Mutating a nanobody against a bacterial B3/B4 domain protein

The starting design was a 118-residue nanobody that sat with all three CDR loops against its target, a bacterial B3/B4 tRNA-binding domain-containing protein. All structures and binding effects described here were computed, not measured.

Target sequence: MKFIVTPDIFEKLPDMYVGVVVAKGIDNSKNYPEIDRLLNRYMKYSQQKFDGINVKQNDEIIPYREAFRKIGINPNRYPCSAEALFKRLSKGKNLPHINPLVNLNNAISLKYTVLMGTHSLDGVQDDIIMRLTKSGDNFVPLGKDEVEEPDEGEVVYAVGSDVCIRRWTWRQSEHSKITDQTHDVFFPIDGFVDVNRDAVDKAREDLVGKSKEIFGVETQVGYVDKNHPEFEWE

Starting nanobody: ELQLVESGGGLVQAGGSLTVSCAASGFTSSDYVDHWSRQAPGKERELVATISSGGRTYYADTVKGRFTISRDNAKNTLYLQMNSLKPEDTAMYYCARLPYNEPEADYWGQGTQVTVSG

Folding the sequences together gives this model.
């Protein structure tokens, strides 16, 4: 099974760098107090870091906003998931505790100020492809049961015709959602080679260590960039 | 119209129990986190408990073991069972819903007062 970024994505985003972690055999139905403590710690850290800060003008967030503009998306209308998260924290609000995989992902994203996602691999039988949308693509928004048709030419993560995230990192689908019953997960860590590669690599390393220490699982680790456009795991 | 309406607050003696409830209406997303928060006079609002749409719960250390959050999906109603109440639990209790597809939008109720005497 592969994660693939098509060449036309790199034409729009030549500096894109995606750290990848794949974890299998997770028991997401258990309680993990250490993950709750990590999320609370880095939630507090980020609230303090961004207190009184305009998130849109922050040096760690600007690259994601500029990337959205490069792919034809107004980041004021469609903020990426990381910007939305940090904006909430800058107002002194808390993140919810959802489930261990999502909580760990969010804790590490906050620690390193990078955009990280979670995609369920349970029942997935095909490659994950970052590509432009095409006719016949389908999207079911998170928390909904109604199928939407995405716009033509959007940057998406997809499995076959099933769109997992619209507008690169804007909105996740119901079909890629992590639940308490999820066992297998794909973690993309989205960044940029010349801007925040070090932060992406550190976040990836920390996620690998936490997966082993807390969930007791080994991980498969890699990256994708314009010179290395795919990563394969078993 | 999206609404959250709390009820069931009141005066209770220390060591007593009380259940507050929150009726939700007008919400279309099935993926969200509900929570209870509280605010005592002169203090900041504090998270008390959360429950995800899938039923996973989280509790603040100050209430863990004494309070239970639950939800009746058929009635679209959130509950907080508060046992072994202490004077320090005196606060305005608010329910809130955060839909995952609108991560910057919190929907809040108007609150219900809980007063613990003794």
């Amino acid at each position: 099974m592969k994660f693939i970024v098509t060449p036309d994505i790199f034409e729009k985003l030549p500096d894109m760098y995606v750290g990848v972690v794949v974890a299998k055999g997770i028991d997401n139905s258990k309680n993990y107090p250490e993950i709750d403590r990590l999320l609370n710690r880095y939630m507090k850290y980020s609230q303090q870091k961004f207190d009184g800060i305009n998130v849109k003008q922050n040096d760690e967030i600007i690259p994601y906003r500029e990337a959205f503009r490069k792919i034809g998306i107004n980041p004021n209308r469609y903020p990426c998931s990381a910007e939305a998260l940090f904006k909430r924290l800058s107002k002194g609000k808390n993140l919810p505790h959802i489930n261990p995989l999502v909580n760990l992902n969010n804790a590490i994203s906050l620690k390193y100020t990078v955009l990280m996602g979670t995609h369920s691999l349970d029942g997935v039988q095909d490659d994950i492809i970052m590509r432009l949308t095409k006719s016949g693509d389908n999207f079911v928004p998170l928390g909904k049961d109604e199928v939407e048709e995405p716009d033509e030419g959007e940057v998406v993560y997809a499995v076959g015709s099933d769109v997992c995230i619209r507008r690169w990192t804007w909105r996740q689908s119901e079909h890629s959602k992590i639940t308490d019953q999820t066992h297998d997960v794909f973690f993309p860590i989205d960044g940029f080679v010349d801007v925040n590669r070090d932060a992406v690599d550190k976040a990836r390393e920390d996620l690998v260590g936490k997966s082993k220490e807390i969930f007791g699982v080994e991980t498969q680790v890699g990256y994708v960039d314009k010179n290395h456009p795919e990563f394969e795991w078993e | 119209e999206l609404q959250l309406v709390e009820s069931g607050g009141g005066l209770v003696q220390a060591g007593g129990s009380l259940t507050v409830s929150c009726a939700a209406s007008g919400f279309t997303s099935s993926d969200y986190v509900d929570h209870w928060s509280r605010q005592a006079p002169g203090k900041e609002r504090e998270l008390v408990a959360t429950i995800s749409s899938g039923g996973r719960t989280y509790y603040a250390d100050t209430v863990k073991g004494r309070f239970t959050i639950s939800r009746d999906n058929a009635k679209n109603t959130l509950y907080l069972q508060m046992n072994s109440l202490k004077p320090e639990d005196t606060a305005m209790y608010y329910c809130a819903r955060l839909p995952y597809n609108e991560p910057e939008a919190d929907y809040w109720g108007q609150g219900t007062q809980v007063t613990v005497s003794g």

Numbering runs sequentially along each chain and follows no antibody scheme. In CDR1, S30 and D31 lay against target G143. In CDR2, R56 reached target N28, K30, N31 and D180, while Y58 met a helix bearing D36 and N40. In CDR3, L98 and Y100 covered target P96, I98 and L142, and D106 paired with target R88 and K93. Each step mutated the template, meaning the best design so far.

The first step, D31N, was predicted to reduce affinity. The aspartate had rested against target G143 and K177, near the like charge of E174. A neutral amide might have eased that repulsion, but the variant could not be placed reliably, and the contacts did not explain the loss.

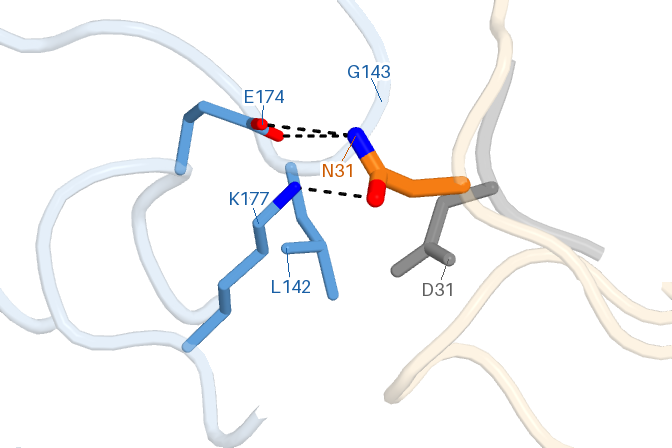
D31N near target L142, G143, E174 and K177, with the old side chain gray, the new one orange and target residues blue. The close-ups each come from a single predicted structure, whose polar contacts are dashed; only those that persist from model to model count as bonds in the text.

Variant S30K/D106M showed a computed loss in affinity. Binder S30 had hydrogen-bonded to target G143, and D106 had formed salt bridges with target R88 and K93. No dependable pose emerged. Methionine cannot replace those bridges, although the lysine may also have contributed.

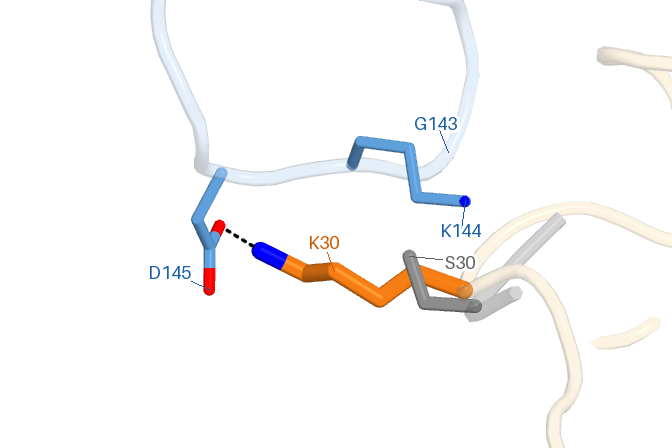
S30K near target G143, K144 and D145.

The binder with S29Q/S30Y roughly matched the template in predicted binding and was not kept. Position 29 only grazed the target with either side chain. Y30 preserved the backbone hydrogen bond to target G143 and added a bond to D145, while binder E102 replaced N101 as the partner of target R171. The exchanges apparently balanced out.

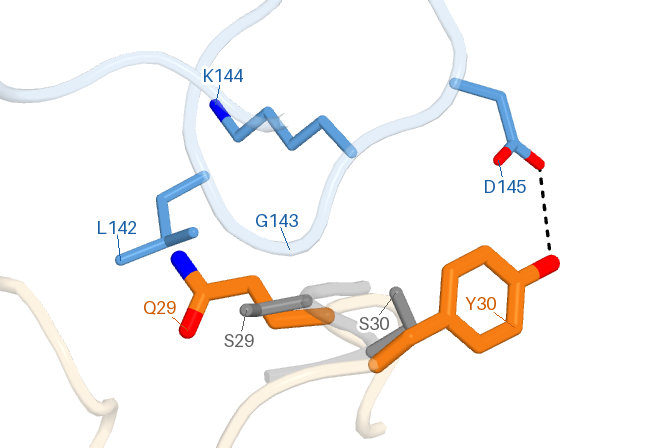
S29Q/S30Y along target L142, G143, K144 and D145.

With L98I/N101K, binding was expected to weaken greatly. Binder L98 had leaned on target P96, and N101 had made a backbone hydrogen bond to target R171. The variant's placement was uncertain. Isoleucine's branching may have fitted poorly, or lysine may have been repelled by target K144 and R171.

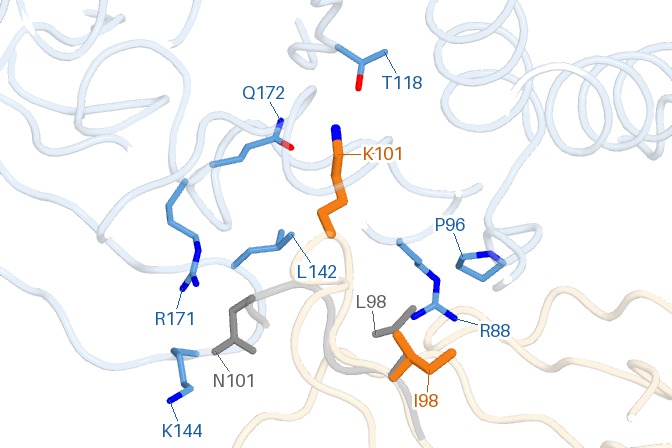
L98I/N101K laid onto the earlier pose, near target P96, K144 and R171.

The CDR2 pair S52G/Y58F was modelled as an affinity-reducing change. S52 had only brushed target I98, but Y58 had packed against target D36 and H97 and hydrogen-bonded to N40. Either the missing tyrosine hydroxyl or glycine's flexibility could have been responsible, and no trustworthy complex was obtained.

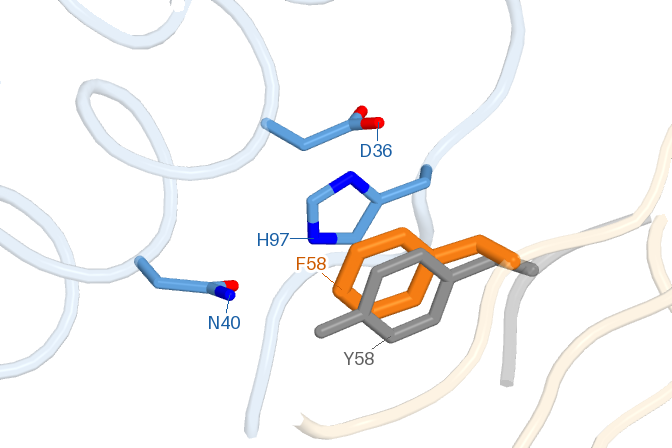
Y58F near target D36, N40 and H97.

Variant N101D/P103Y gave a predicted gain in affinity and became the template. D101 kept the backbone bond to target R171 and added a salt bridge to K144. Y103 packed against target A84, which proline had scarcely reached. Together these additions seemingly outweighed the loss of the bridge from binder D106 to target K93.

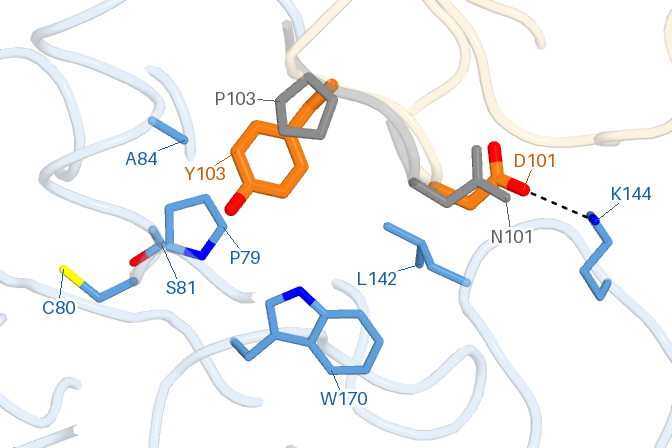
N101D/P103Y near target P79, A84, K144 and W170.

The binder with R56I/Y58F was predicted to fall far below the template and found no clear binding position. R56 had hydrogen-bonded to the backbone of target N28, S29 and K30, bonded to target N31 and paired with D180. Isoleucine's side chain could do none of this, and F58 again lacked the hydroxyl for target N40.

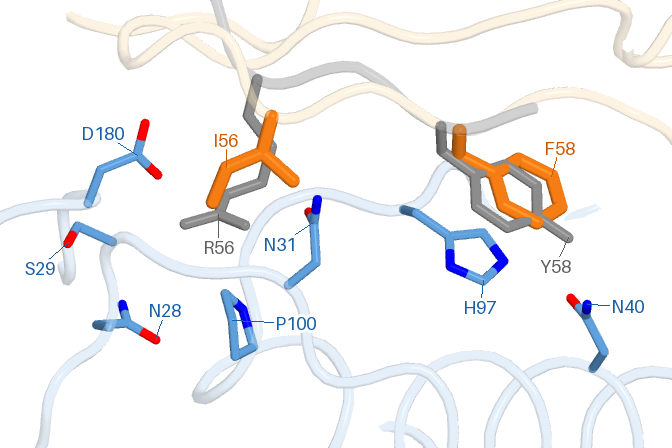
R56I/Y58F near target N28, N31, N40, H97 and D180.

With D31P/Y103D, binding was expected to weaken sharply. Binder D31 had contacted target L142, and Y103 had covered target A84. The new geometry was unresolved, but proline may have distorted CDR1, and aspartate offered a charge where a ring had met a nonpolar surface.

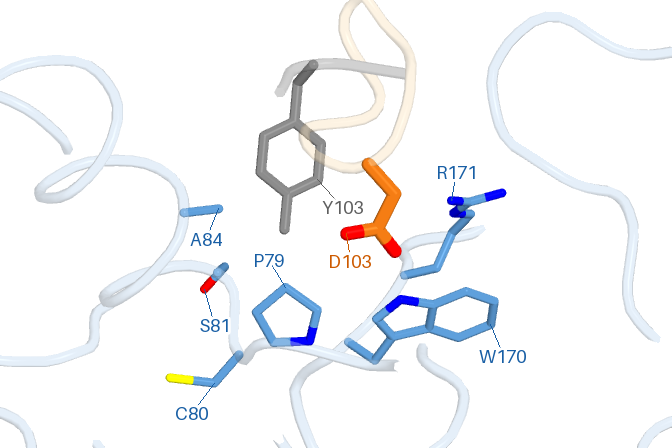
Y103D laid onto the earlier pose, near target P79, A84 and W170.

R56G alone was a strongly affinity-reducing mutation in the model, leaving no convincing pose. Glycine removed the side chain that had bonded to the target loop around N28, packed against N99 and P100, and bridged to D180. This step isolated the arginine and suggested that it anchored CDR2.

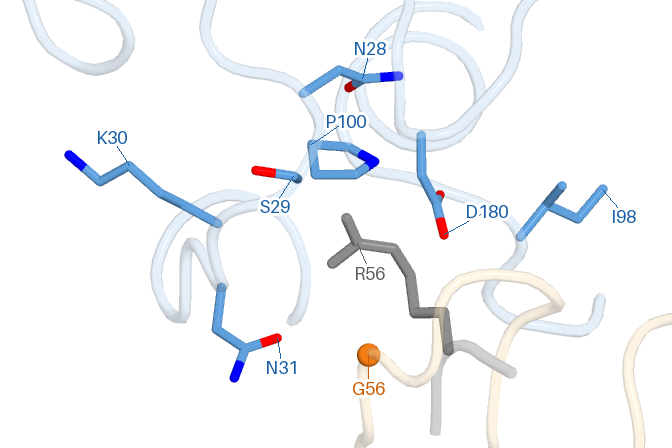
R56G near target N28, K30, N31, P100 and D180.

D31N, tried on the current template, gave a computed gain in affinity and was carried forward. Binder N31 retained the packing against target L142 and added a hydrogen bond to K177, a plausible source of the gain. The same mutation had hurt the starting design, so its value appeared to depend on the altered CDR3.

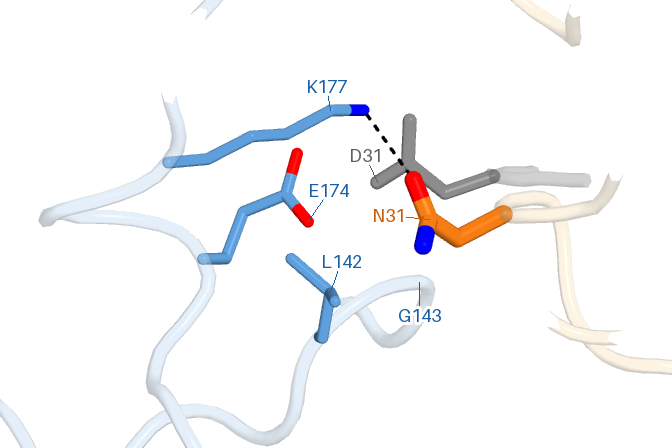
D31N near target L142, G143, E174 and K177.

The binder with Y103P bound far less well than the template in the prediction. In this template, Y103 lay among target L85, R88, L95 and P96, a largely hydrophobic patch suited to an aromatic ring. Proline made only a backbone hydrogen bond to R88, and binder E102 lost its packing against target R171.

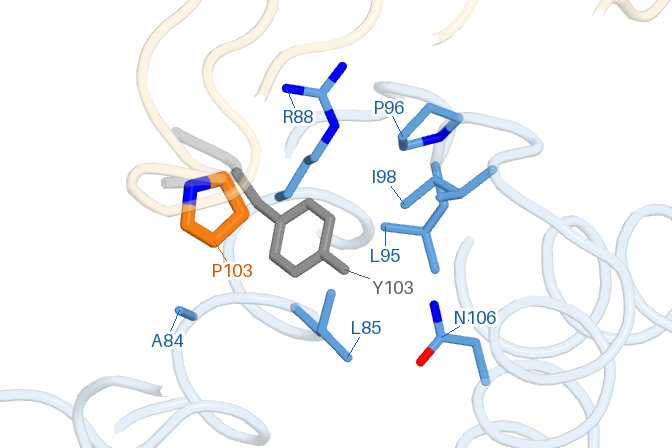
Y103P near target L85, R88, L95 and P96.

With Y103E, binding was expected to weaken greatly. Glutamate made no lasting target contact, and the packing between binder E102 and target R171 again disappeared. Like the proline result, this suggested that the patch favored a large ring, for which a negative charge was no substitute despite nearby target R88.

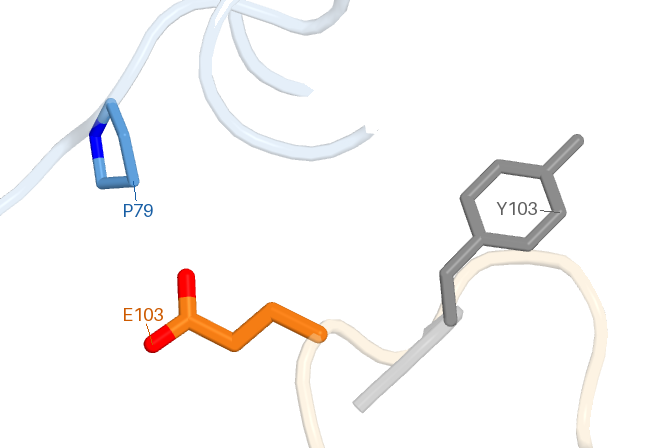
Y103E near target P79, with the old binder laid onto the new pose.

R56K/Y103F was predicted to reduce affinity severely, and the complex was poorly defined. Lysine kept the charge but lacked arginine's spread of hydrogen-bond donors for the target loop around N28. Phenylalanine kept the ring that had met target L85 and L95 but lacked its hydroxyl. Either difference could have mattered.

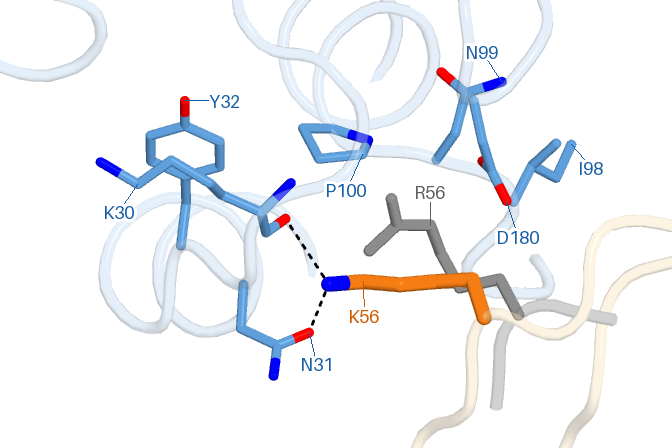
R56K near target K30, N31, P100 and D180.

Variant T50K/E104D showed a large computed loss in affinity and could not be positioned with confidence. Binder T50 and E104 had only skimmed target H97 and K93, respectively, so the old contacts explained little. A long lysine may have crowded the interface.

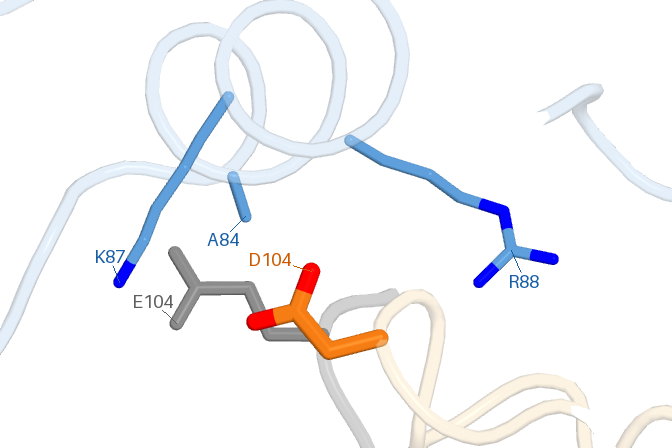
E104D near target A84, K87 and R88.

The binder with D106A was predicted to underperform the template by a wide margin, with no settled pose. Alanine removed the carboxylate that had paired with target R88. That salt bridge probably helped hold CDR3 in place.

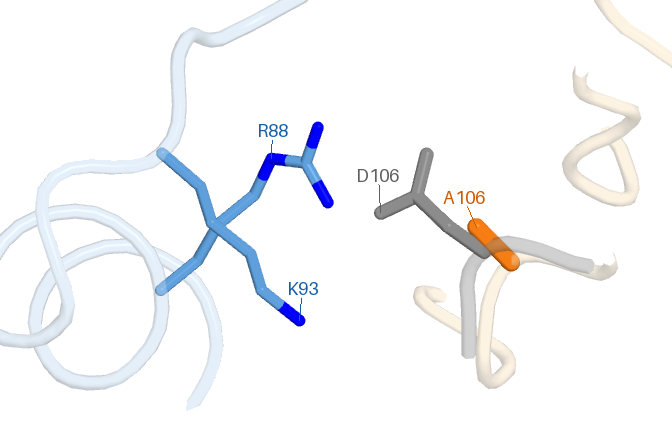
D106A laid onto the earlier pose, near target R88 and K93.

With D101N/E102Q, binding was expected to strengthen, and the variant became the template. Position 101, asparagine once more, traded packing against target L142 for a hydrogen bond to Q172. Q102 gave up the salt bridge to target R171 but packed against both R171 and L142. In CDR1, S29 took over from S30 in bonding to target G143, V33 gained target I98, and N31 left target L142. Neutral amides apparently suited this arrangement, though neither mutation was tested alone.

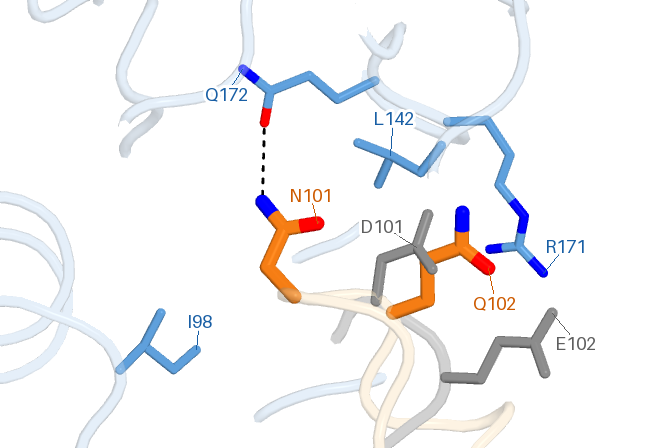
D101N/E102Q near target I98, L142, R171 and Q172.

Y58H/E104R was modelled as a strongly affinity-reducing change. H58 still lay against target D36 and H97 but lost the bond to N40. R104 bonded to the backbone of target P79 and W170, yet forfeited glutamate's salt bridge to R171. Binder H35 and Q102 also lost packing, so the new bonds seemed a poor exchange.

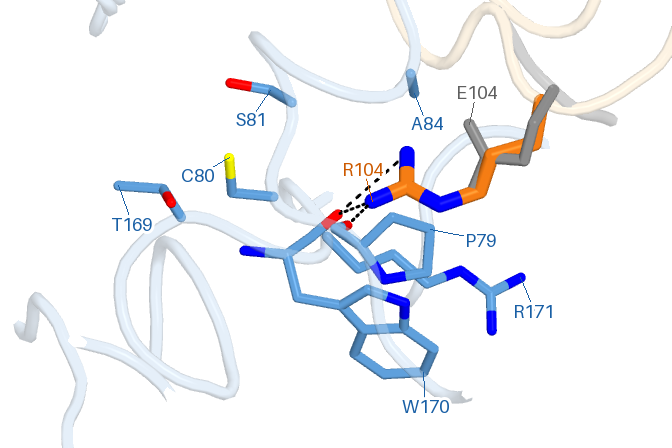
E104R near target P79, A84, W170 and R171.

The best design overall was the template produced by D101N/E102Q. It differed from the start by D31N/E102Q/P103Y, had a confidently modelled interface, and was predicted to bind far better.

Final nanobody: ELQLVESGGGLVQAGGSLTVSCAASGFTSSNYVDHWSRQAPGKERELVATISSGGRTYYADTVKGRFTISRDNAKNTLYLQMNSLKPEDTAMYYCARLPYNQYEADYWGQGTQVTVSG

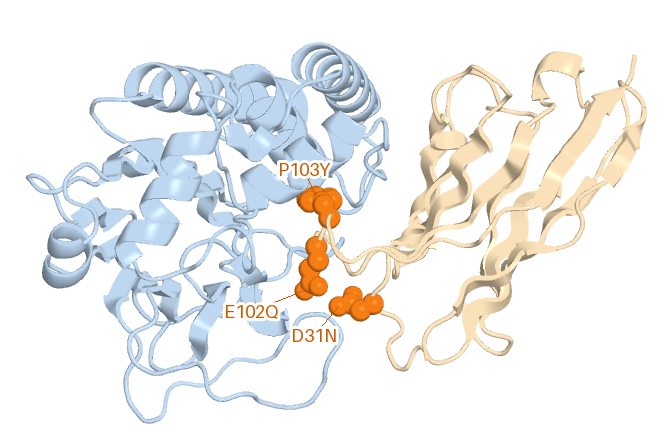
The final complex, with the target pale blue, the binder pale orange and side chains that differ from the start as orange spheres.

For this target, the predictions favored three binder anchors supported by single mutations: arginine at 56 for the target's N28 loop and D180, tyrosine at 103 for the patch around target L85 and L95, and aspartate at 106 for target R88. In the final model, Y103 also hydrogen-bonded to target N106, while binder V33, L47, L98 and Y100 supplied hydrophobic cover around target P96 and I98.

Once CDR3 had changed, the predictions preferred asparagine at 31, beside target K177. Paired mutations gave less direct support for amides at 101 and 102, tyrosine at 58 facing target N40, and glutamate at 104 facing target R171. The changes to avoid were stripping the side chain from 56 or 106, putting proline or an acid at 103, and, less certainly, adding positive charge at 50, 101 or 104.